A binder at this site on a CpXC domain-containing protein from Methanosarcina faces a mixed surface: loops and strands where nonpolar side chains lie beside charges and exposed backbone. It has to cover the nonpolar parts without leaving polar groups buried and unpaired.

Target: MNNTKSCEVRCTKCRNWFSSQLLQFEDEESFLHSIMYKNREPCPYCNAVVTYDKEIMRFVEKDGTGKVVKETRYLYDF

Starting antibody Fv: VH: QVQLQESGPGLVKPSETLSLTCTVSGGSISNYYLSWIRQPPGKGLEWIGYIIPLVLANYNPSLKSRVTISVDTAKNQFSLNLNSVTAADTAVYYCARENPNVKPRRGKPEIENVWGQGTPVTVSS VL: DIVMTQSPLSLPVTPGEPASMSCRSSQSLLNSLGYSLLDWYLQKPGQSPQLLIYLNSFRRSGVSDRFSGSGSGTNFTLKISRVEAEDVGVYYCMQSYNPTETFGPGTKVDIK

Predicted complex (target, then binder):
Amino acid sequence: MNNTKSCEVRCTKCRNWFSSQLLQFEDEESFLHSIMYKNREPCPYCNAVVTYDKEIMRFVEKDGTGKVVKETRYLYDF
Amino acid sequence: QVQLQESGPGLVKPSETLSLTCTVSGGSISNYYLSWIRQPPGKGLEWIGYIIPLVLANYNPSLKSRVTISVDTAKNQFSLNLNSVTAADTAVYYCARENPNVKPRRGKPEIENVWGQGTPVTVSS
Amino acid sequence: DIVMTQSPLSLPVTPGEPASMSCRSSQSLLNSLGYSLLDWYLQKPGQSPQLLIYLNSFRRSGVSDRFSGSGSGTNFTLKISRVEAEDVGVYYCMQSYNPTETFGPGTKVDIK
Repeated sequence: MNNTKSCEVRCTKCRNWFSSQLLQFEDEESFLHSIMYKNREPCPYCNAVVTYDKEIMRFVEKDGTGKVVKETRYLYDF
Repeated sequence: QVQLQESGPGLVKPSETLSLTCTVSGGSISNYYLSWIRQPPGKGLEWIGYIIPLVLANYNPSLKSRVTISVDTAKNQFSLNLNSVTAADTAVYYCARENPNVKPRRGKPEIENVWGQGTPVTVSS
Repeated sequence: DIVMTQSPLSLPVTPGEPASMSCRSSQSLLNSLGYSLLDWYLQKPGQSPQLLIYLNSFRRSGVSDRFSGSGSGTNFTLKISRVEAEDVGVYYCMQSYNPTETFGPGTKVDIK
């Protein structure tokens, strides 16, 4: 099955990763070069409103079983 | 081009509900900040609140008990309801649409920020 | 809530000369990537507000390079390198760091 790509945010309250409903990137390069503006979303697990920038985000590729096979983080790639 | 147009009554009696609608043409309302802002005569801008459809709504704490912003995706519209109005609610009311997502830096990034022309509302005592 | 203040509230200007105005926030607007979530709007007479500067220092497409934003954290400045007649109006700063967004009171720019 084809791998899927998504942008995820780490909830600052419950620490779960959740998929962003507001941000979509074609690839990891677009993610790394983006400028964040007014990034706020409710966590689907605990309902905390997370204000975020790239420090607590990741761009991930998952296989058909949902396993993360590639992870790109802004701070990780320094 | 994306255009926003406010509509609604220009005169509202005290204690009644002010209802305004913003119609968006030339673009989507999904995944955008959809805001209401007002400006009393001769005064500055006051943020009322915003909604991101199906995601989040936030309101000015001073108005929160009286204000609701709602969305009609089928009509590509969003609306403001302000309950129990007084003369202090007399203002020009603006709607606005902003993107929460800024395009990648490799090209020149383009923020989306579009306002309606504004609609005057008078609350007559 | 974040309180925004601006000075001066009234700024008489002479065409061809530089102009400067300030905005202050009651707390830092700086995010962890080093951007300040501070925008500048201009409302020309009889018009809706228009965004000039976002994230403190980025000019919106089509905005003259005569406009520049500077500062960081809690203290911000908008500069016009050479004032033109079409620059008259009220300039508002606005913070979007907090989900409860707030405008400053405005600086009214008029020709002397």

Binder residues are marked HC (heavy chain) or LC (light chain) and numbered sequentially along each chain; unmarked residues are the target's. Every structure and outcome here is computed, with nothing measured in a lab.

LC Y97A removes a CDR-L3 ring that only grazes R40 and T51. In silico, it should not alter affinity, and the parent sequence stays. Alanine grazes the same residues, suggesting that the ring contributes little in this pose.

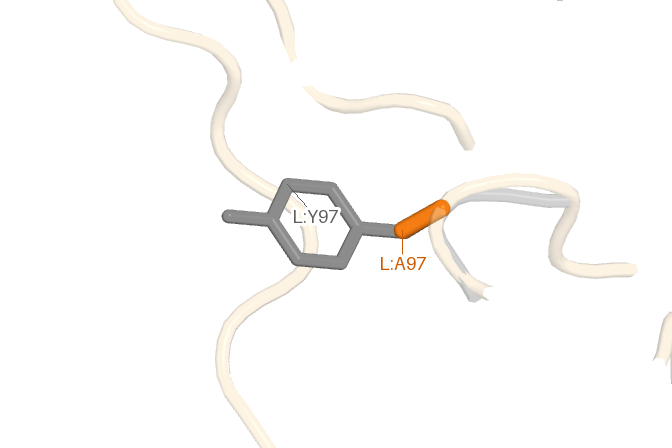
LC Y97A, with the old side chain gray and the new orange; target residues, blue in close-ups, are too distant to appear here. In every panel, a dashed line is a polar contact in that particular model; a bond that most other predictions lack is treated as absent in the text.

HC Y33E + HC I52V + HC I111H + LC S32V changes residues that touch, respectively, K38, L22, Y37 and the acidic pair D53 and E55. Predicted affinity decreases relative to the parent sequence. The mutant cannot be placed reliably on the target, so contacts offer no explanation.

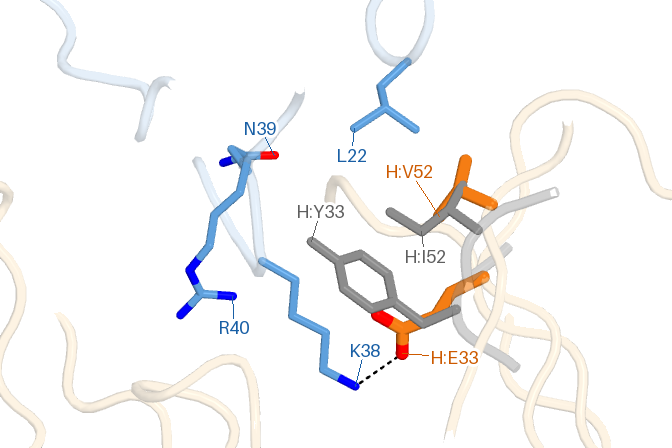
HC Y33E + HC I52V with target L22, K38, N39 and R40.

HC P100L + HC N101M replaces CDR-H3 residues lying against L22 and L23. The modelled strength of binding persists, and the parent sequence is kept. The pose is uncertain, so this is weak evidence that the larger side chains fit.

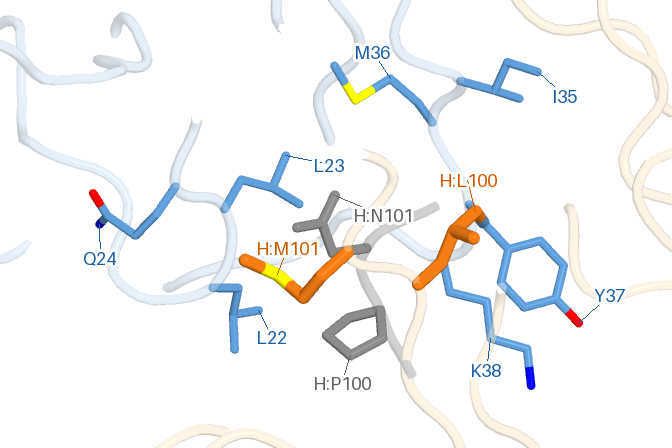
HC P100L + HC N101M with target L22, L23, M36 and Y37.

HC N31R + HC V55I + HC K103R + HC P104M alters a valine resting on Q21, L22 and P42, along with residues that only skim the target: HC N31 near Q21 and L22, the others near S34. Predicted association is favored, and this mutant becomes the parent sequence. HC R31 lies against L22 and Q24, HC M104 reaches H33 and I35, and HC I55 keeps Q21 and L22. Longer side chains plausibly turn near misses into contacts, though no mutation can be credited alone.

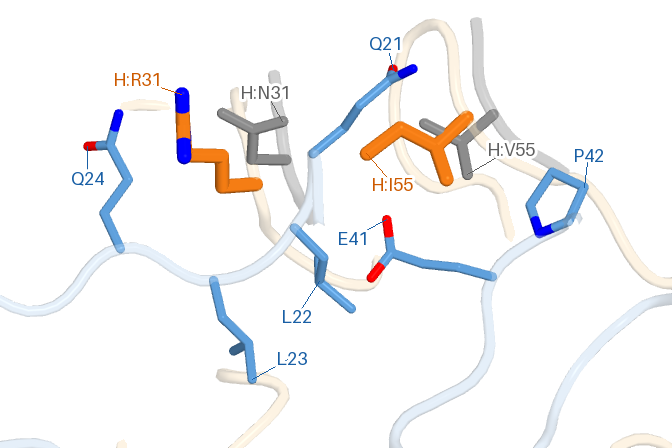
HC N31R + HC V55I with target Q21, L22, Q24 and P42.

HC N99I changes a CDR-H3 residue at the fringe of Y37. In silico, affinity should stay level, and the mutation is not kept. Isoleucine remains peripheral, and hydrogen bonds gained elsewhere to Q21 and S34 may offset those lost to D53.

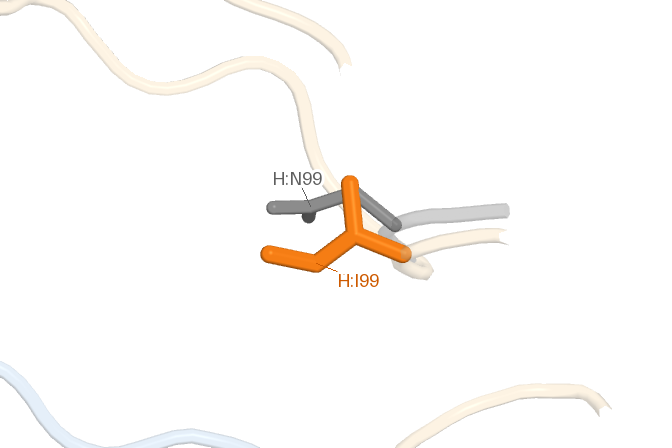
HC N99I, with no target residue near enough to draw.

HC N58D + HC N101V + LC L33E replaces, in order, a residue with no stable contact, one against L23 and M36, and one against D53, K54 and Y74. Computed affinity increases, and all three are carried forward. HC D58 remains unengaged and HC V101 keeps the same partners. LC E33 reaches M36 and hydrogen-bonds to the K54 backbone, which may outweigh sitting near the like charge of D53.

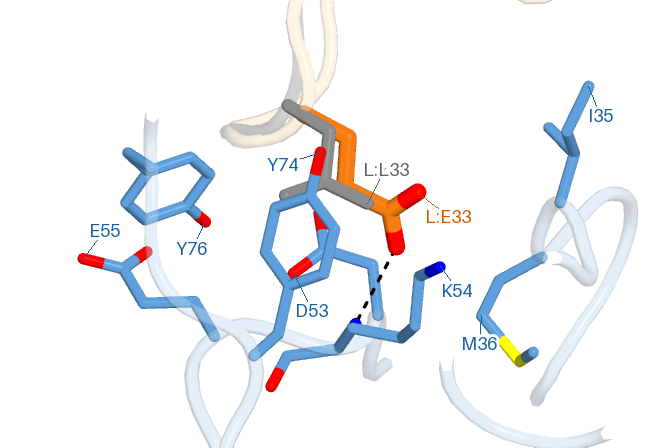
LC L33E with target M36, D53, K54 and Y74.

HC I52F + HC I55E + LC Y35W + LC L37I changes CDR-H2 contacts with Q21 and L22, and CDR-L1 residues on I35 and near Y37. The predicted strength of binding shrinks. HC F52 and LC I37 gain contacts and LC W35 keeps I35, but HC E55 disengages. Putting a charge beside nonpolar L22 is one possible cost.

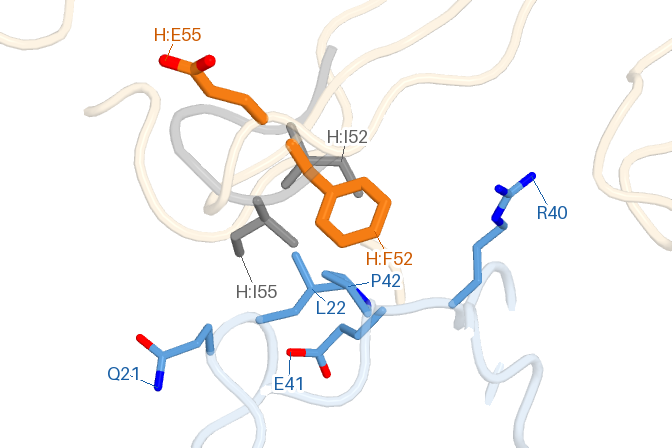
HC I52F + HC I55E with target Q21, L22, R40 and P42.

LC E33L reverts the glutamate that touches M36, D53 and K54. Modelled association is disfavored relative to the parent sequence. Leucine rests on D53 and Y74, but its side chain cannot hydrogen-bond to the K54 backbone. This single mutation isolates a benefit from glutamate, probably through that polar contact.

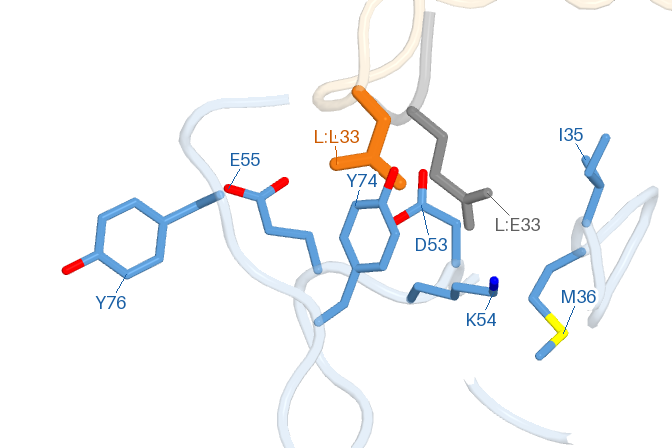
LC E33L with target M36, D53, K54 and Y74.

HC P100V + LC L37T + LC S96T + LC Y97H replaces a proline that touches L22 and bonds through its backbone to Y37, K38 and N39, plus light-chain residues near Y37, K38 and R40. In silico, it should lower affinity. HC V100 loses the backbone bonds to Y37 and K38, and LC T37 has no stable contact. Proline may help shape the loop, although its earlier replacement by leucine, in another combination, shows no clear penalty.

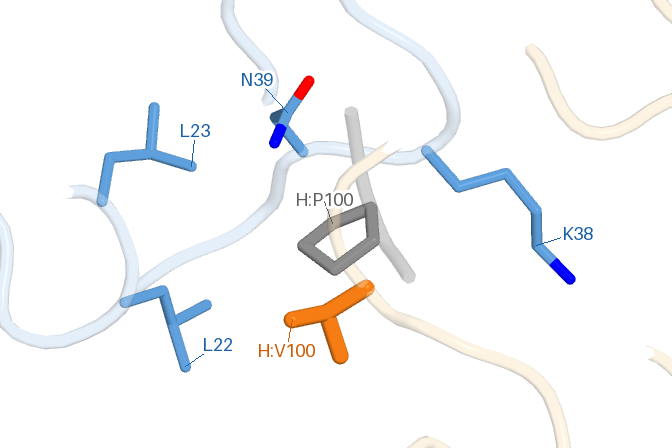
HC P100V with target L22, L23, K38 and N39.

LC T100P changes a CDR-L3 residue with no lasting target contact. Predicted affinity increases, making this the parent sequence. Proline does not engage the target either, but HC D58 now forms a salt bridge with R40, and HC Y33 shifts from K38 and R40 to L22 and N39. The effect appears indirect, perhaps through a more constrained loop.

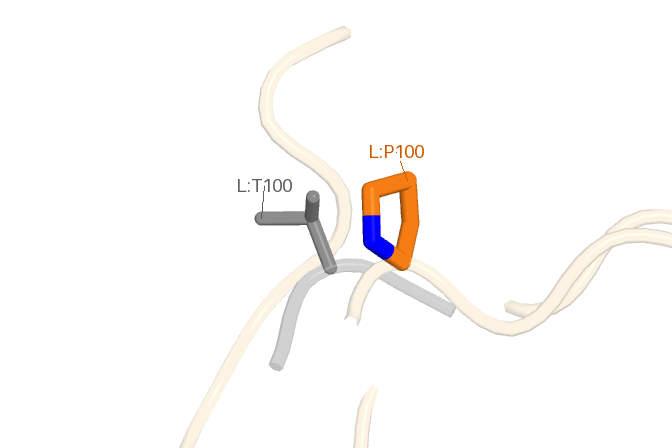
LC T100P, with no target residue near enough to draw.

HC L56T + LC S96P replaces a leucine against R40 and V49 and a serine against Y37. The computed strength of binding shrinks. HC T56 touches P42 instead, LC P96 adds K38, and HC Y33 returns to its earlier partners. Either lost nonpolar coverage or a reshaped CDR-L3 could be responsible.

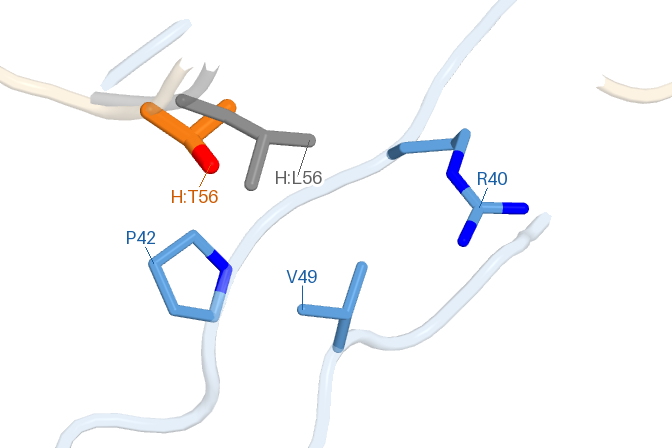
HC L56T with target R40, P42 and V49.

HC R31S + HC I55F + HC V102W + LC D39Y changes heavy-chain contacts with Q21, L22, Q24, I35 and Y37, and an aspartate hydrogen-bonded to Y37. Predicted association is disfavored. HC S31 only brushes Q21 and L22, HC F55 and LC Y39 disengage, and HC W102 trades Y37 for M36. Serine seems too short, and the aromatics may fit poorly.

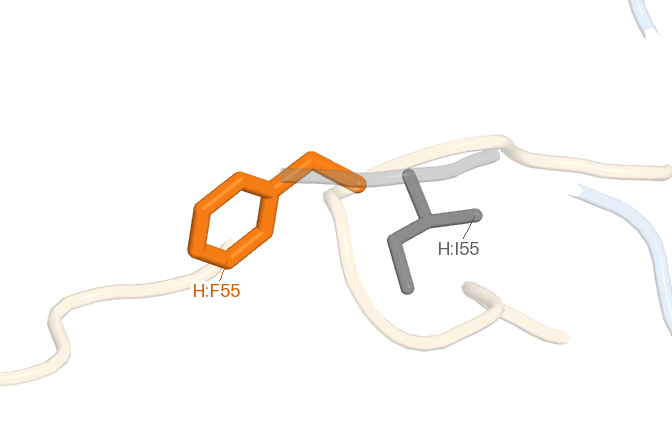
HC I55F, with the old binder laid onto the new pose and no target residue near enough to draw.

HC P109I + LC F58L changes a proline that grazes I35 and a CDR-L2 ring pressed against it. In silico, this should lower affinity sharply. Neither replacement holds a target contact, and HC V101 loses F25. Losing the ring on I35 is a plausible cause, but so is a change in CDR-H3 shape.

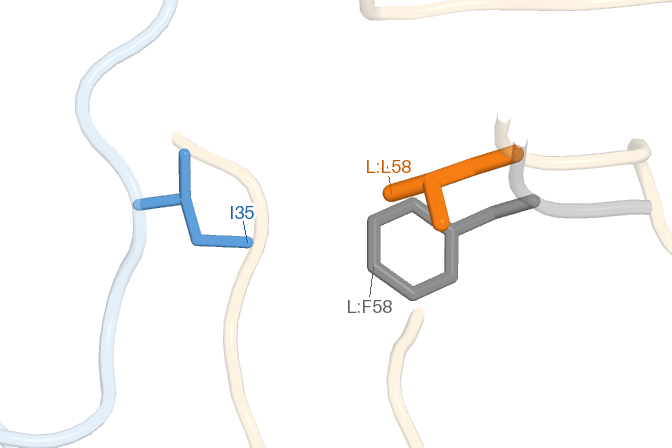
LC F58L with target I35.

HC L54G + HC E98R replaces residues without stable contacts, since the starting salt bridge from HC E98 to K38 is absent by now. Modelled affinity increases, and both mutations are kept. HC G54 only skims Q21 and HC R98 only skims Y37. LC S32 gains a bond to the E55 backbone while LC D39 loses its bond to Y37. These contacts do not explain the gain.

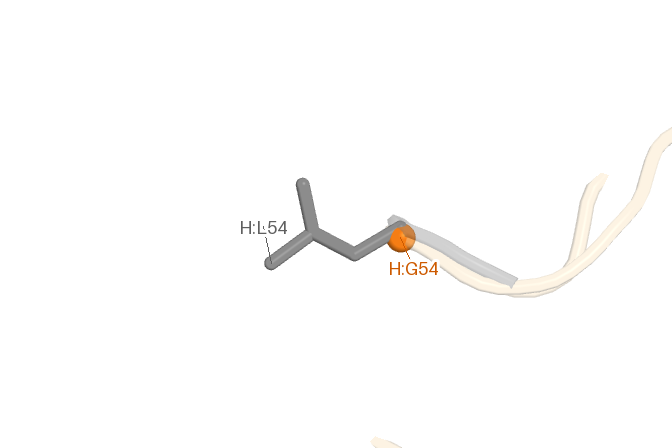
HC L54G, with no target residue near enough to draw.

LC N31K + LC E33W + LC Y97D replaces CDR-L1 residues bonded to the M36 backbone, the glutamate also pairing with K54, and a tyrosine now resting on K38. The expected strength of binding shrinks. LC D97 forms a salt bridge with K38, but LC K31 brings a positive charge beside that lysine, and LC W33 moves to D53 and Y74. Repulsion and the lost M36 and K54 bonds probably outweigh the new pairing.

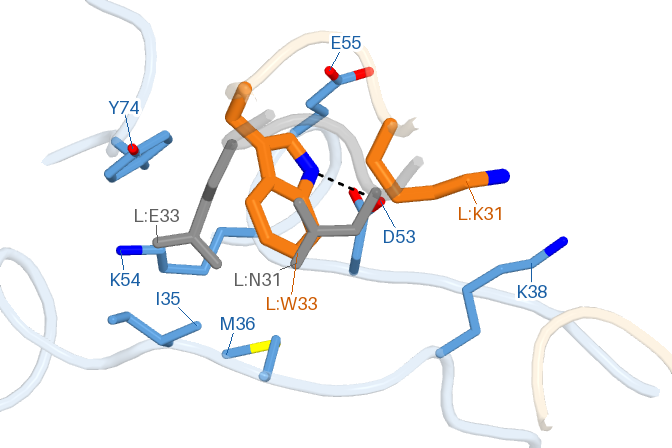
LC N31K + LC E33W with target M36, K38, D53, K54 and Y74.

The best design, predicted to bind far better than the start, carries N31R + L54G + V55I + N58D + E98R + N101V + K103R + P104M on HC and L33E + T100P on LC.

Final Fv: VH: QVQLQESGPGLVKPSETLSLTCTVSGGSISRYYLSWIRQPPGKGLEWIGYIIPGILADYNPSLKSRVTISVDTAKNQFSLNLNSVTAADTAVYYCARRNPVVRMRRGKPEIENVWGQGTPVTVSS VL: DIVMTQSPLSLPVTPGEPASMSCRSSQSLLNSEGYSLLDWYLQKPGQSPQLLIYLNSFRRSGVSDRFSGSGSGTNFTLKISRVEAEDVGVYYCMQSYNPPETFGPGTKVDIK

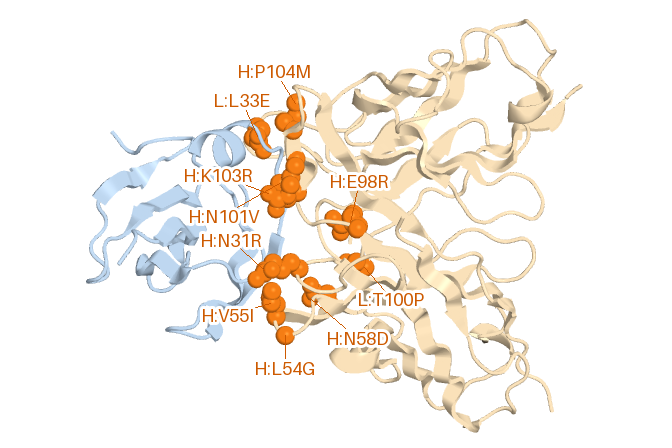
The final complex, with the target pale blue, the binder pale orange and side chains that differ from the start as orange spheres.

The predictions favor nonpolar cover over two patches. Around L22 and L23, it comes from HC I52, HC I55, HC P100 and HC V101, joined by the long side chain of HC R31. Around I35 and Y37, it comes from aromatic LC Y35 and LC F58 and aliphatic LC L55 and HC V102, with HC M104 on nearby H33.

They also favor well-placed polar partners: LC E33 for K54, HC D58 for R40 alongside nonpolar HC L56, LC N31 for the M36 backbone, and LC S32 for D53 and E55. LC E33 and the noncontacting LC P100 have the clearest support, because each is tested alone. On the weaker evidence of combined mutations, the predictions argue against a charge or ring at HC 55, shorter side chains at HC 31 and HC 56, a positive charge at LC 31 beside K38, and above all replacing HC P109 and LC F58 together.